A helical minibinder against a Bacteroidales nucleotidyltransferase domain

A phenylalanine on a short strand marked this site on the polymerase beta nucleotidyltransferase domain-containing protein from Bacteroidales. Leading up to it were an acidic helix end and a largely hydrophobic loop.

Target sequence: MNSILWDKYGLSVANGKRITDILSQFAEVREAILFGSRAKGNYKPGSDVDLAVKGPISKDVLSALLTAFEDSILPYFFDVVIYEHITNKALKEHIDRVGISIYKPFITFS

Starting binder, 85 residues: SEEEEIRQLAEYLEEHPDAFFDMLLRLVERFRNAGPKMRRIRGRRIERFLRRLSKLVEERGGELWEEVAERAERARAVFEAAKAQ

Co-folded model of the target and the binder:
């Protein structure tokens, strides 16, 4: 489950874990999908980290999540959208086609 | 912890120093263009990066870290000028 090949998306393992640790602070986030240039593989080292988050996420929760990324020492800009709120069909189709699930805490294998 | 954050920043700078400073200068530009709430938030993030850079270069020597120190000093100057505007 934590077998994400972070380096494939231009992220270190340590920074990838910090991203998922931040996401884990918010129970409303049921899944996070990496999209954009990092998911497509045509990123540069400084490319944004584009995330679509799934779940019963309010605007207040989204604001708190963005603040948490801002309070970290992650050296990236984060663009975060709530998947269920996307009205742009081309964006939603892009995410569905190329998106990489990087965080889904409720998949349990015991 | 602050020590783990500094270590992770050092690892990034060892691989991608140009990308880091490009990001930091972009963040200063976003700070300059922000309204009051976002200006405060972005200013705090910039200050945190600059303080971590300062501690990092105090603990490290060599050609890379001397260059990082020089670039960090320049980034600080750009940020202080932006704060005055």
């Amino acid at each position: 489950m934590n077998s994400i090949l972070w380096d494939k998306y231009g992220l270190s393992v340590a920074n990838g874990k910090r991203i998922t640790d931040i996401l884990s602070q918010f129970a409303e986030v049921r899944e996070a999908i990496l999209f954009g240039s990092r998911a497509k593989g045509n990123y540069k080292p400084g490319s944004d980290v584009d995330l679509a988050v799934k779940g019963p996420i309010s605007k207040d929760v989204l604001s708190a999540l963005l603040t948490a990324f801002e309070d970290s020492i992650l050296p990236y800009f984060f663009d975060v959208v709530i998947y269920e709120h996307i009205t742009n069909k081309a964006l939603k189709e892009h995410i569905d086609r190329v998106g990489i699930s990087i965080y889904k805490p409720f998949i349990t294998f015991s | 912890s602050e020590e783990e954050e500094i270590r992770q920043l050092a690892e990034y700078l060892e691989e991608h120093p140009d990308a880091f400073f490009d990001m930091l200068l972009r963040l200063v530009e976003r700070f300059r263009n922000a309204g009051p709430k976002m200006r405060r938030i972005r200013g705090r993030r910039i200050e945190r990066f600059l303080r971590r850079l300062s501690k990092l270069v105090e603990e490290r020597g060599g050609e890379l870290w001397e260059e990082v120190a020089e670039r960090a000093e320049r980034a600080r100057a750009v940020f202080e000028a932006a704060k005055a505007q």

All structures and outcomes described here were computational predictions of the interface, and none was measured. Each design made replacements in the reference, meaning the best binder so far, and was compared with it.

1. F20M/R44Y replaced a helix 2 phenylalanine that packed on the target's P75 and a helix 3 arginine that formed a salt bridge with its D71. The modelled interface deteriorated sharply, and no reliable binding pose emerged. Losing either the ring against proline or the charge pair could have been responsible.

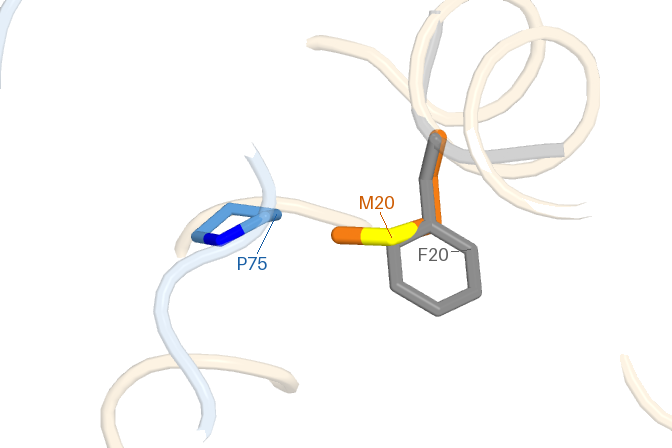
F20M laid onto the earlier design's pose near P75, with the old side chain gray, the new one orange and target residues blue. Only one of the repeated predictions is pictured each time, with dashes for its possible hydrogen bonds; some don't hold up in repeat predictions, and the text doesn't count them.

2. L27E changed a helix 2 leucine that rested on the target's F77. A large deterioration followed, leaving the binder without a dependable modelled pose. A carboxylate was probably a poor partner for the phenyl ring, especially with the target's acidic E70 nearby.

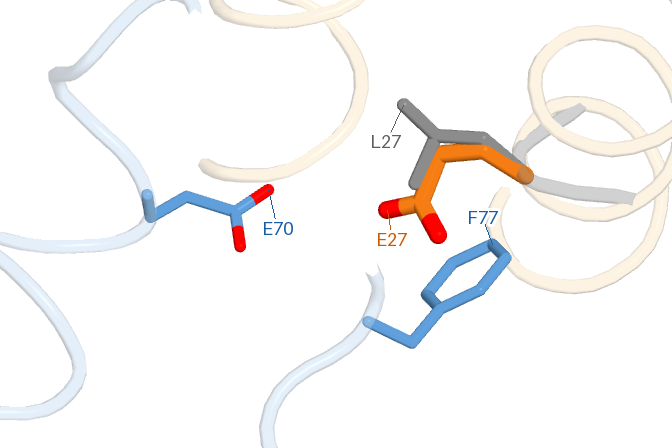
L27E laid onto the earlier design's pose, with target residues E70 and F77.

3. L9D/R26I altered a helix 1 leucine with no steady target contact and a helix 2 arginine that paired with the target's D48 and lay against F77. The modelled interface deteriorated badly, and the binder could not be placed with confidence. Isoleucine could not keep the salt bridge, while aspartate may have disturbed the binder's own helix.

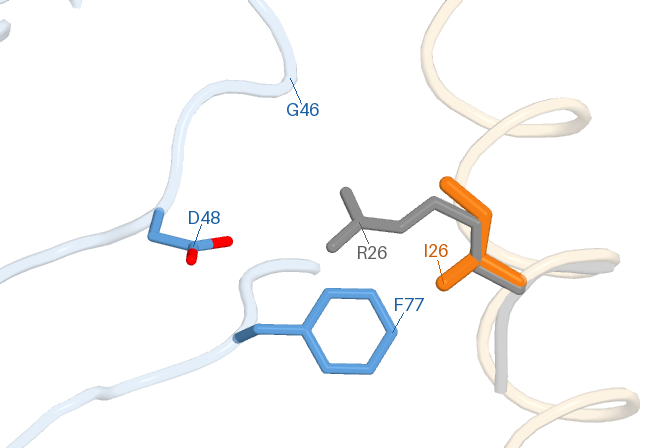
R26I laid onto the earlier design's pose, with target residues G46, D48 and F77.

4. L27I exchanged the leucine on the target's F77 for its isomer. The modelled interface deteriorated greatly, with no trustworthy pose. Since glutamate had also fared badly, the position seemed to need leucine's shape as well as its hydrophobicity. Isoleucine branches closer to the backbone and fits a helix differently.

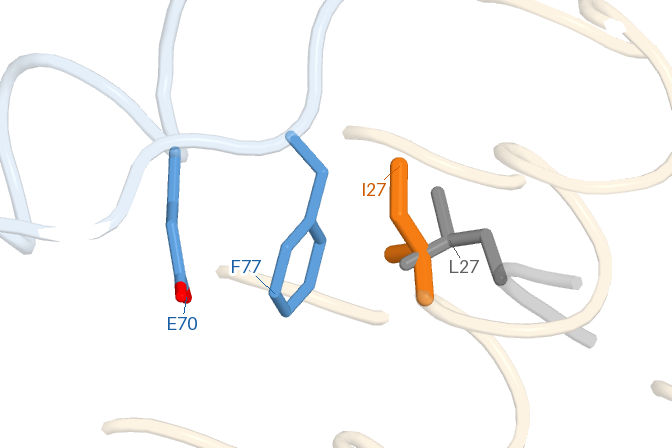
L27I with target residues E70 and F77.

5. M23F/F49Y replaced a helix 2 methionine touching the target's P75 and F77, and a helix 3 phenylalanine touching its I73. The modelled interface improved greatly, and this design became the reference. F23 reached the target's Y76 as well, while Y49 kept I73 and hydrogen-bonded to the backbone of I73 and L74. Elsewhere, the binder's I41 gained D71 and its Y12 lost Y76. Broader aromatic packing and a hydroxyl for the loop backbone could both have helped.

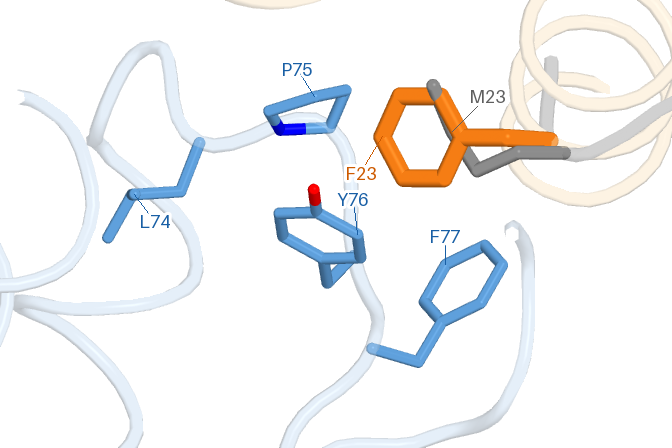
M23F with target residues L74, P75, Y76 and F77.

6. S54A changed a helix 3 serine that had no lasting contact with the target. The modelled interface was essentially unchanged, and the reference stayed. Alanine made no steady contact either, so its greater preference for helices apparently mattered little here.

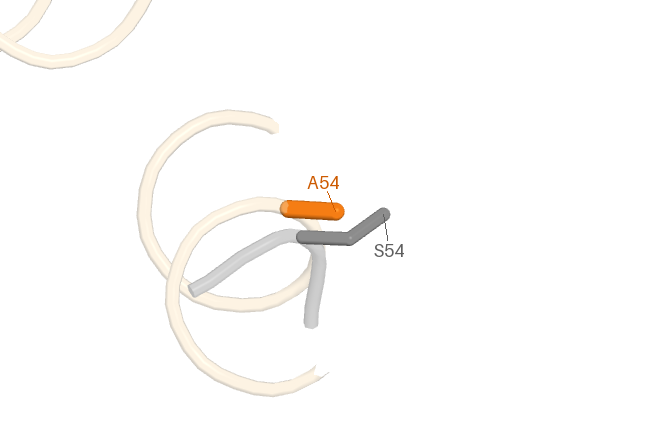
S54A, with no target residue close enough to be drawn.

7. A19E/R48K replaced a helix 2 alanine against the target's P45 and a helix 3 arginine that touched I73 and hydrogen-bonded to the backbone of D71 and S72. The result was a large deterioration of the modelled interface. E19 lost P45, as did the binder's H16. K48 kept D71 and I73 but lost S72, and the binder's M38 and I41 left E70. Glutamate may have been too bulky beside the proline, though the shorter reach of lysine could also have counted.

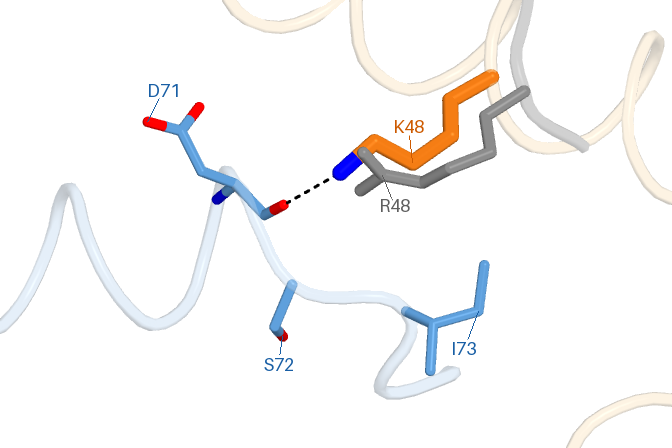
R48K with target residues D71, S72 and I73.

8. E4Y/L27Q changed a helix 1 glutamate without steady target contact, along with the leucine on the target's F77. The modelled interface deteriorated markedly. Y4 only grazed the target's A14. Q27 still touched F77 and hydrogen-bonded to E70, while the binder's R48 lost I73. The earlier results at position 27 made the loss of leucine's fit the likelier cause.

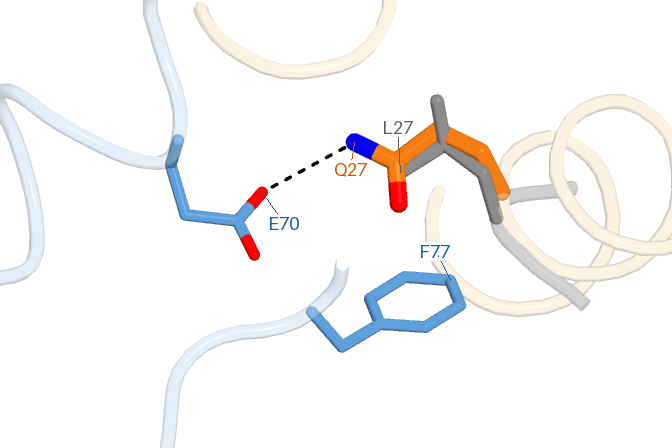
L27Q with target residues E70 and F77.

9. E5D/R30M replaced a helix 1 glutamate lying on the target's I73 and a helix 2 arginine lying on its F77. The modelled interface deteriorated. Both contacts survived, D5 added a salt bridge to the target's R18, and the binder's Y12 regained Y76. However, the binder's I41 lost E70 and D71, and its R45 lost a hydrogen bond to the S72 backbone. Removing a positive charge from a face that met acidic residues may have contributed.

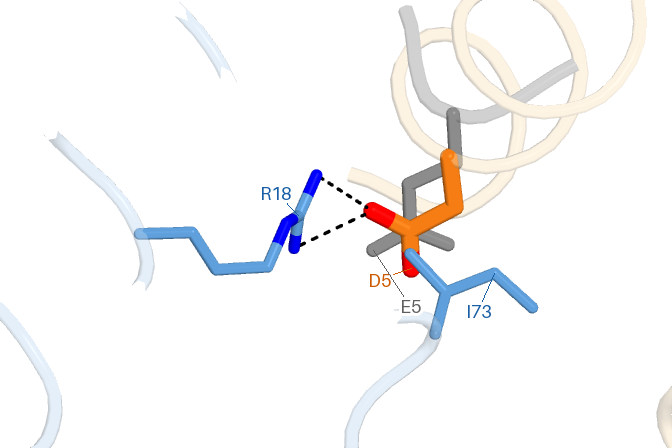
E5D with target residues R18 and I73.

10. Q8G/R45K altered a helix 1 glutamine that touched the target's A14 and hydrogen-bonded to R18. It also replaced a helix 3 arginine that packed and formed a salt bridge with the target's E70 and bonded to the backbone of E70, S72, L74 and Y76. The modelled interface improved, giving a new reference. G8 made no steady contact, and K45 bonded to the backbone of F69, E70, S72 and L74. Its compact ammonium group plausibly suited the carbonyls where the target's helix ended, although neither replacement could be credited alone.

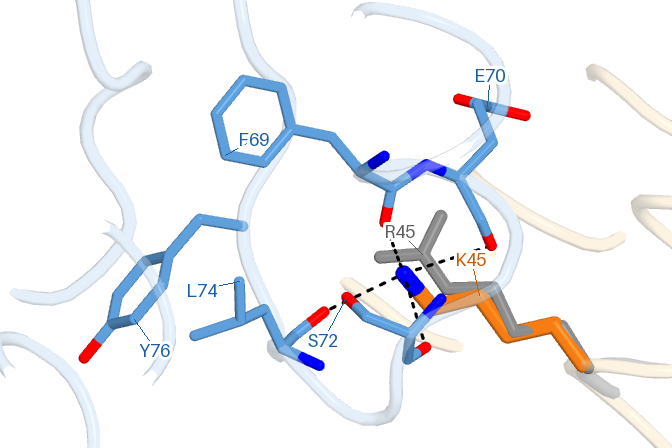
R45K with target residues F69, E70, S72, L74 and Y76.

11. E5V/K45W replaced the glutamate on the target's I73 and the lysine bonded to its backbone. The modelled interface deteriorated steeply. V5 merely brushed R18 and I73, and W45 packed on E70 and I73 without the backbone bonds. The binder's M38 and I41 lost E70. New contacts from its Y12, R48 and Y52's predecessor R52 did not compensate, probably because an indole could not stand in for a cation among carbonyls.

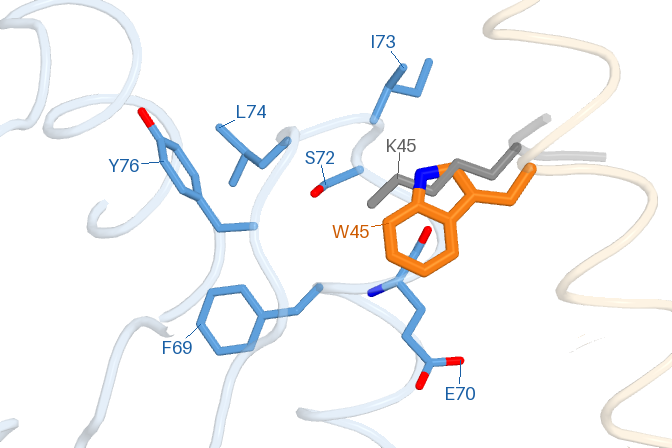
K45W with target residues F69, E70, S72, I73, L74 and Y76.

12. K45L alone removed the lysine that bonded to the target's backbone from F69 to L74. This caused a large deterioration in the modelled interface. L45 only packed on E70, the binder's M38 and I41 lost that residue, and its R44 lost the salt bridge to D71. A charged hydrogen-bond donor here appeared to hold the neighbouring part of helix 3 in place.

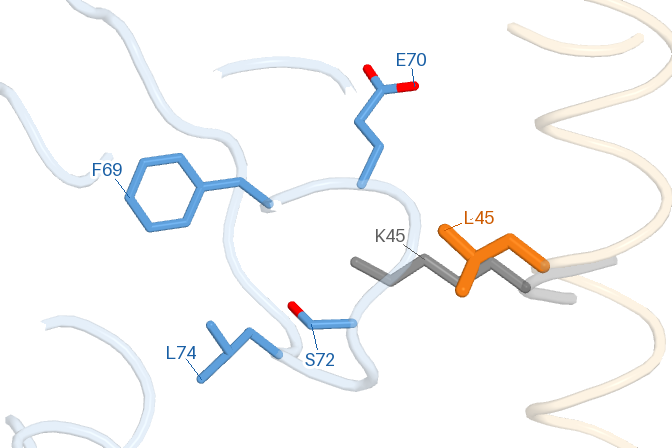
K45L with target residues F69, E70, S72 and L74.

13. G8D/K45R changed the glycine, which had no steady target contact, and the backbone-binding lysine. The modelled interface held about level, and the reference was kept. D8 formed a salt bridge with the target's R18. R45 bonded to the backbone of E70, S72, L74 and Y76, paired with E70 and packed on E70 and S72, while the binder's Y49 lost P75. Either basic residue seemed workable at position 45, though opposing effects of the two replacements remained possible.

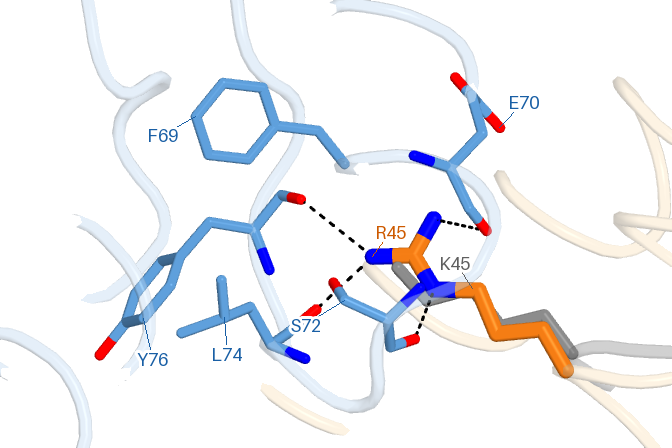
K45R with target residues F69, E70, S72, L74 and Y76.

14. F23I replaced the ring spanning the target's P75, Y76 and F77. The modelled interface deteriorated substantially. I23 kept P75 and F77 but, like the original methionine, missed Y76. The binder's K45 also lost its bond to the E70 backbone, and its Y49 lost P75. A broad, flat side chain probably filled this space better and supported the contacts around it.

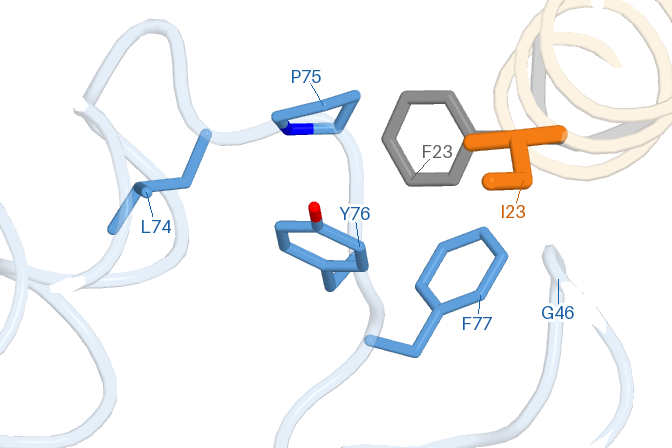
F23I with target residues G46, L74, P75, Y76 and F77.

15. R52Y changed a helix 3 arginine that had touched the target's I73 at the start but no longer did so steadily. The modelled interface improved, and the design became the reference. Y52 packed on I73, where its ring likely covered the hydrophobic side chain more consistently than a flexible, charged arginine had.

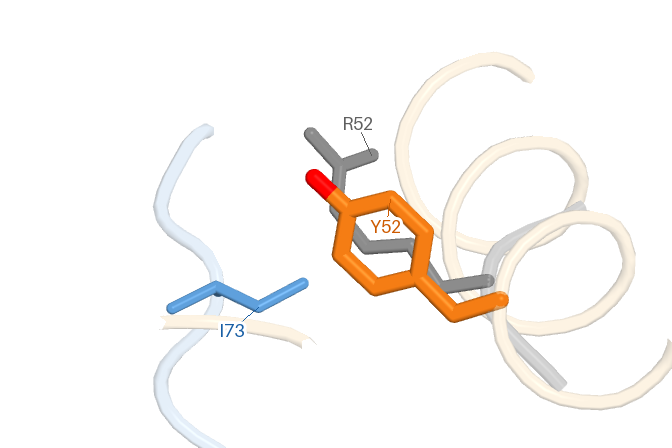
R52Y with target residue I73.

16. Y49Q replaced the tyrosine that packed on the target's I73 and P75 and bonded to the backbone of I73 and L74. Here the modelled interface deteriorated. Q49 retained both kinds of contact with I73 but lost L74 and P75. The binder's E5 gained a salt bridge to R18 and its I41 reached T67, yet these did not make up the difference. Glutamine apparently supplied a donor without tyrosine's reach or surface.

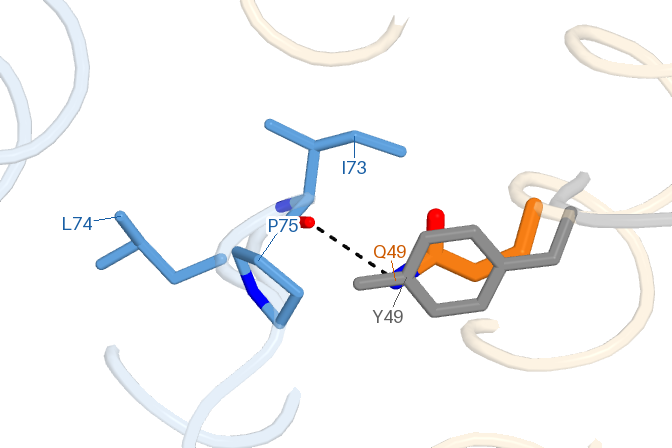
Y49Q with target residues I73, L74 and P75.

17. E5L/R42N altered the glutamate on the target's I73 and a helix 3 arginine that packed against E70 and formed a salt bridge with it. The modelled interface deteriorated. L5 lay on R18 and I73, while N42 scarcely reached E70, which paired with the binder's R30 instead. Losing the R42 bridge was a plausible cause, but so was removing an acid near the target's R18.

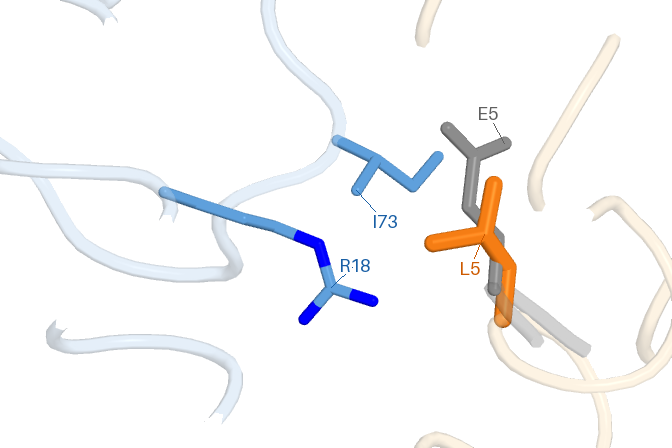
E5L with target residues R18 and I73.

18. E5D, this time alone, shortened the glutamate on the target's I73. Little changed in the modelled interface, and the reference stood. D5 kept I73 and formed a salt bridge with R18, perhaps too exposed to water to add much. This pointed to R30M as the costly replacement in design 9, although the reference had since changed.

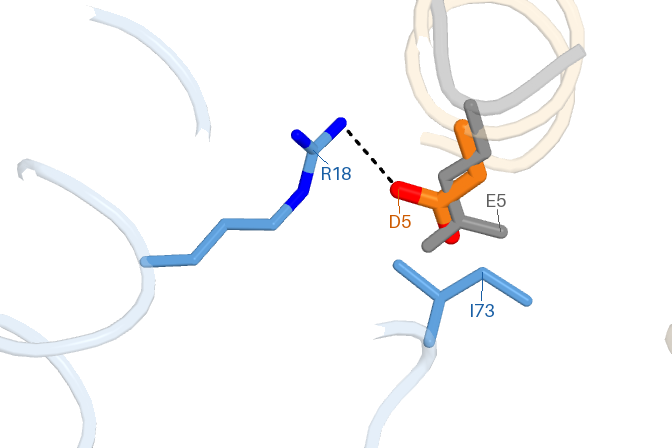
E5D with target residues R18 and I73.

19. R44G removed the arginine paired with the target's D71. The modelled interface stayed about the same, and the replacement was not carried forward. G44 made no steady contact, so the bridge appeared dispensable. That cast suspicion on F20M in design 1, though tyrosine at position 44 might have done harm of its own.

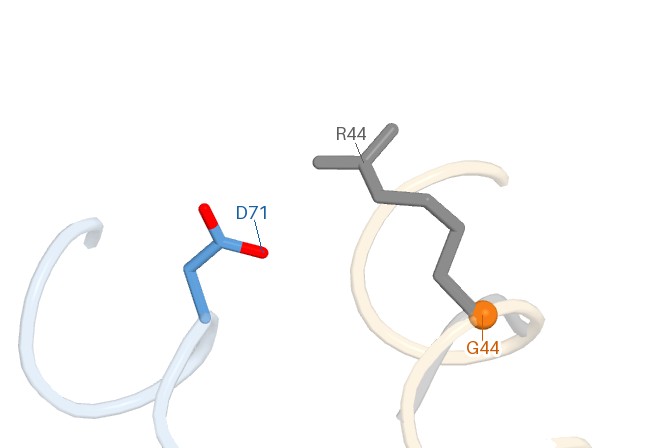
R44G with target residue D71.

Design 15 was the best overall, carrying Q8G/M23F/R45K/F49Y/R52Y. Its modelled interface was greatly improved over the start and was predicted with confidence.

Final binder: SEEEEIRGLAEYLEEHPDAFFDFLLRLVERFRNAGPKMRRIRGRKIERYLRYLSKLVEERGGELWEEVAERAERARAVFEAAKAQ

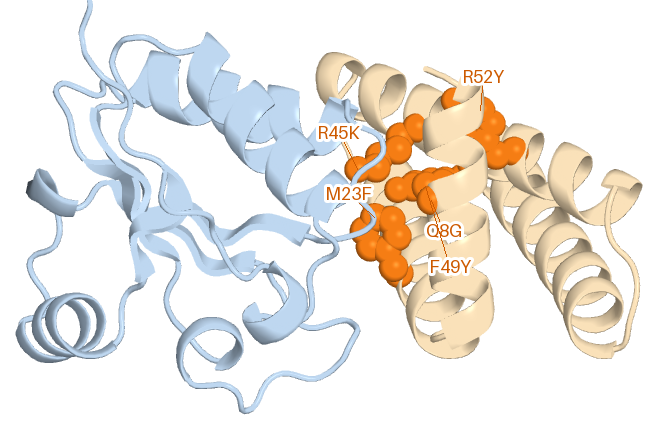
The final complex, with the target pale blue, the binder pale orange and side chains that differ from the start as orange spheres.

The predictions favored closely fitted hydrophobic side chains over the target's I73 to F77 stretch. On binder helix 2, this meant phenylalanine at 23 across P75, Y76 and F77, leucine at 27 against F77, and probably phenylalanine at 20. On helix 3, it meant tyrosine at 49, combining packing with backbone hydrogen bonds, and tyrosine at 52 over I73. Binder position 45 needed lysine or arginine to meet the target's backbone around E70 to L74.

Evidence from paired replacements, and therefore less certain, supported keeping the binder's A19 and its arginines at 26, 30, 42 and 48. Extra salt bridges to the target's R18 brought no evident predicted gain, and the one to D71 could be spared. The predictions argued most clearly against a hydrophobic residue at 45, isoleucine at 23 or 27, polar residues at 27, and giving up the ring at 49.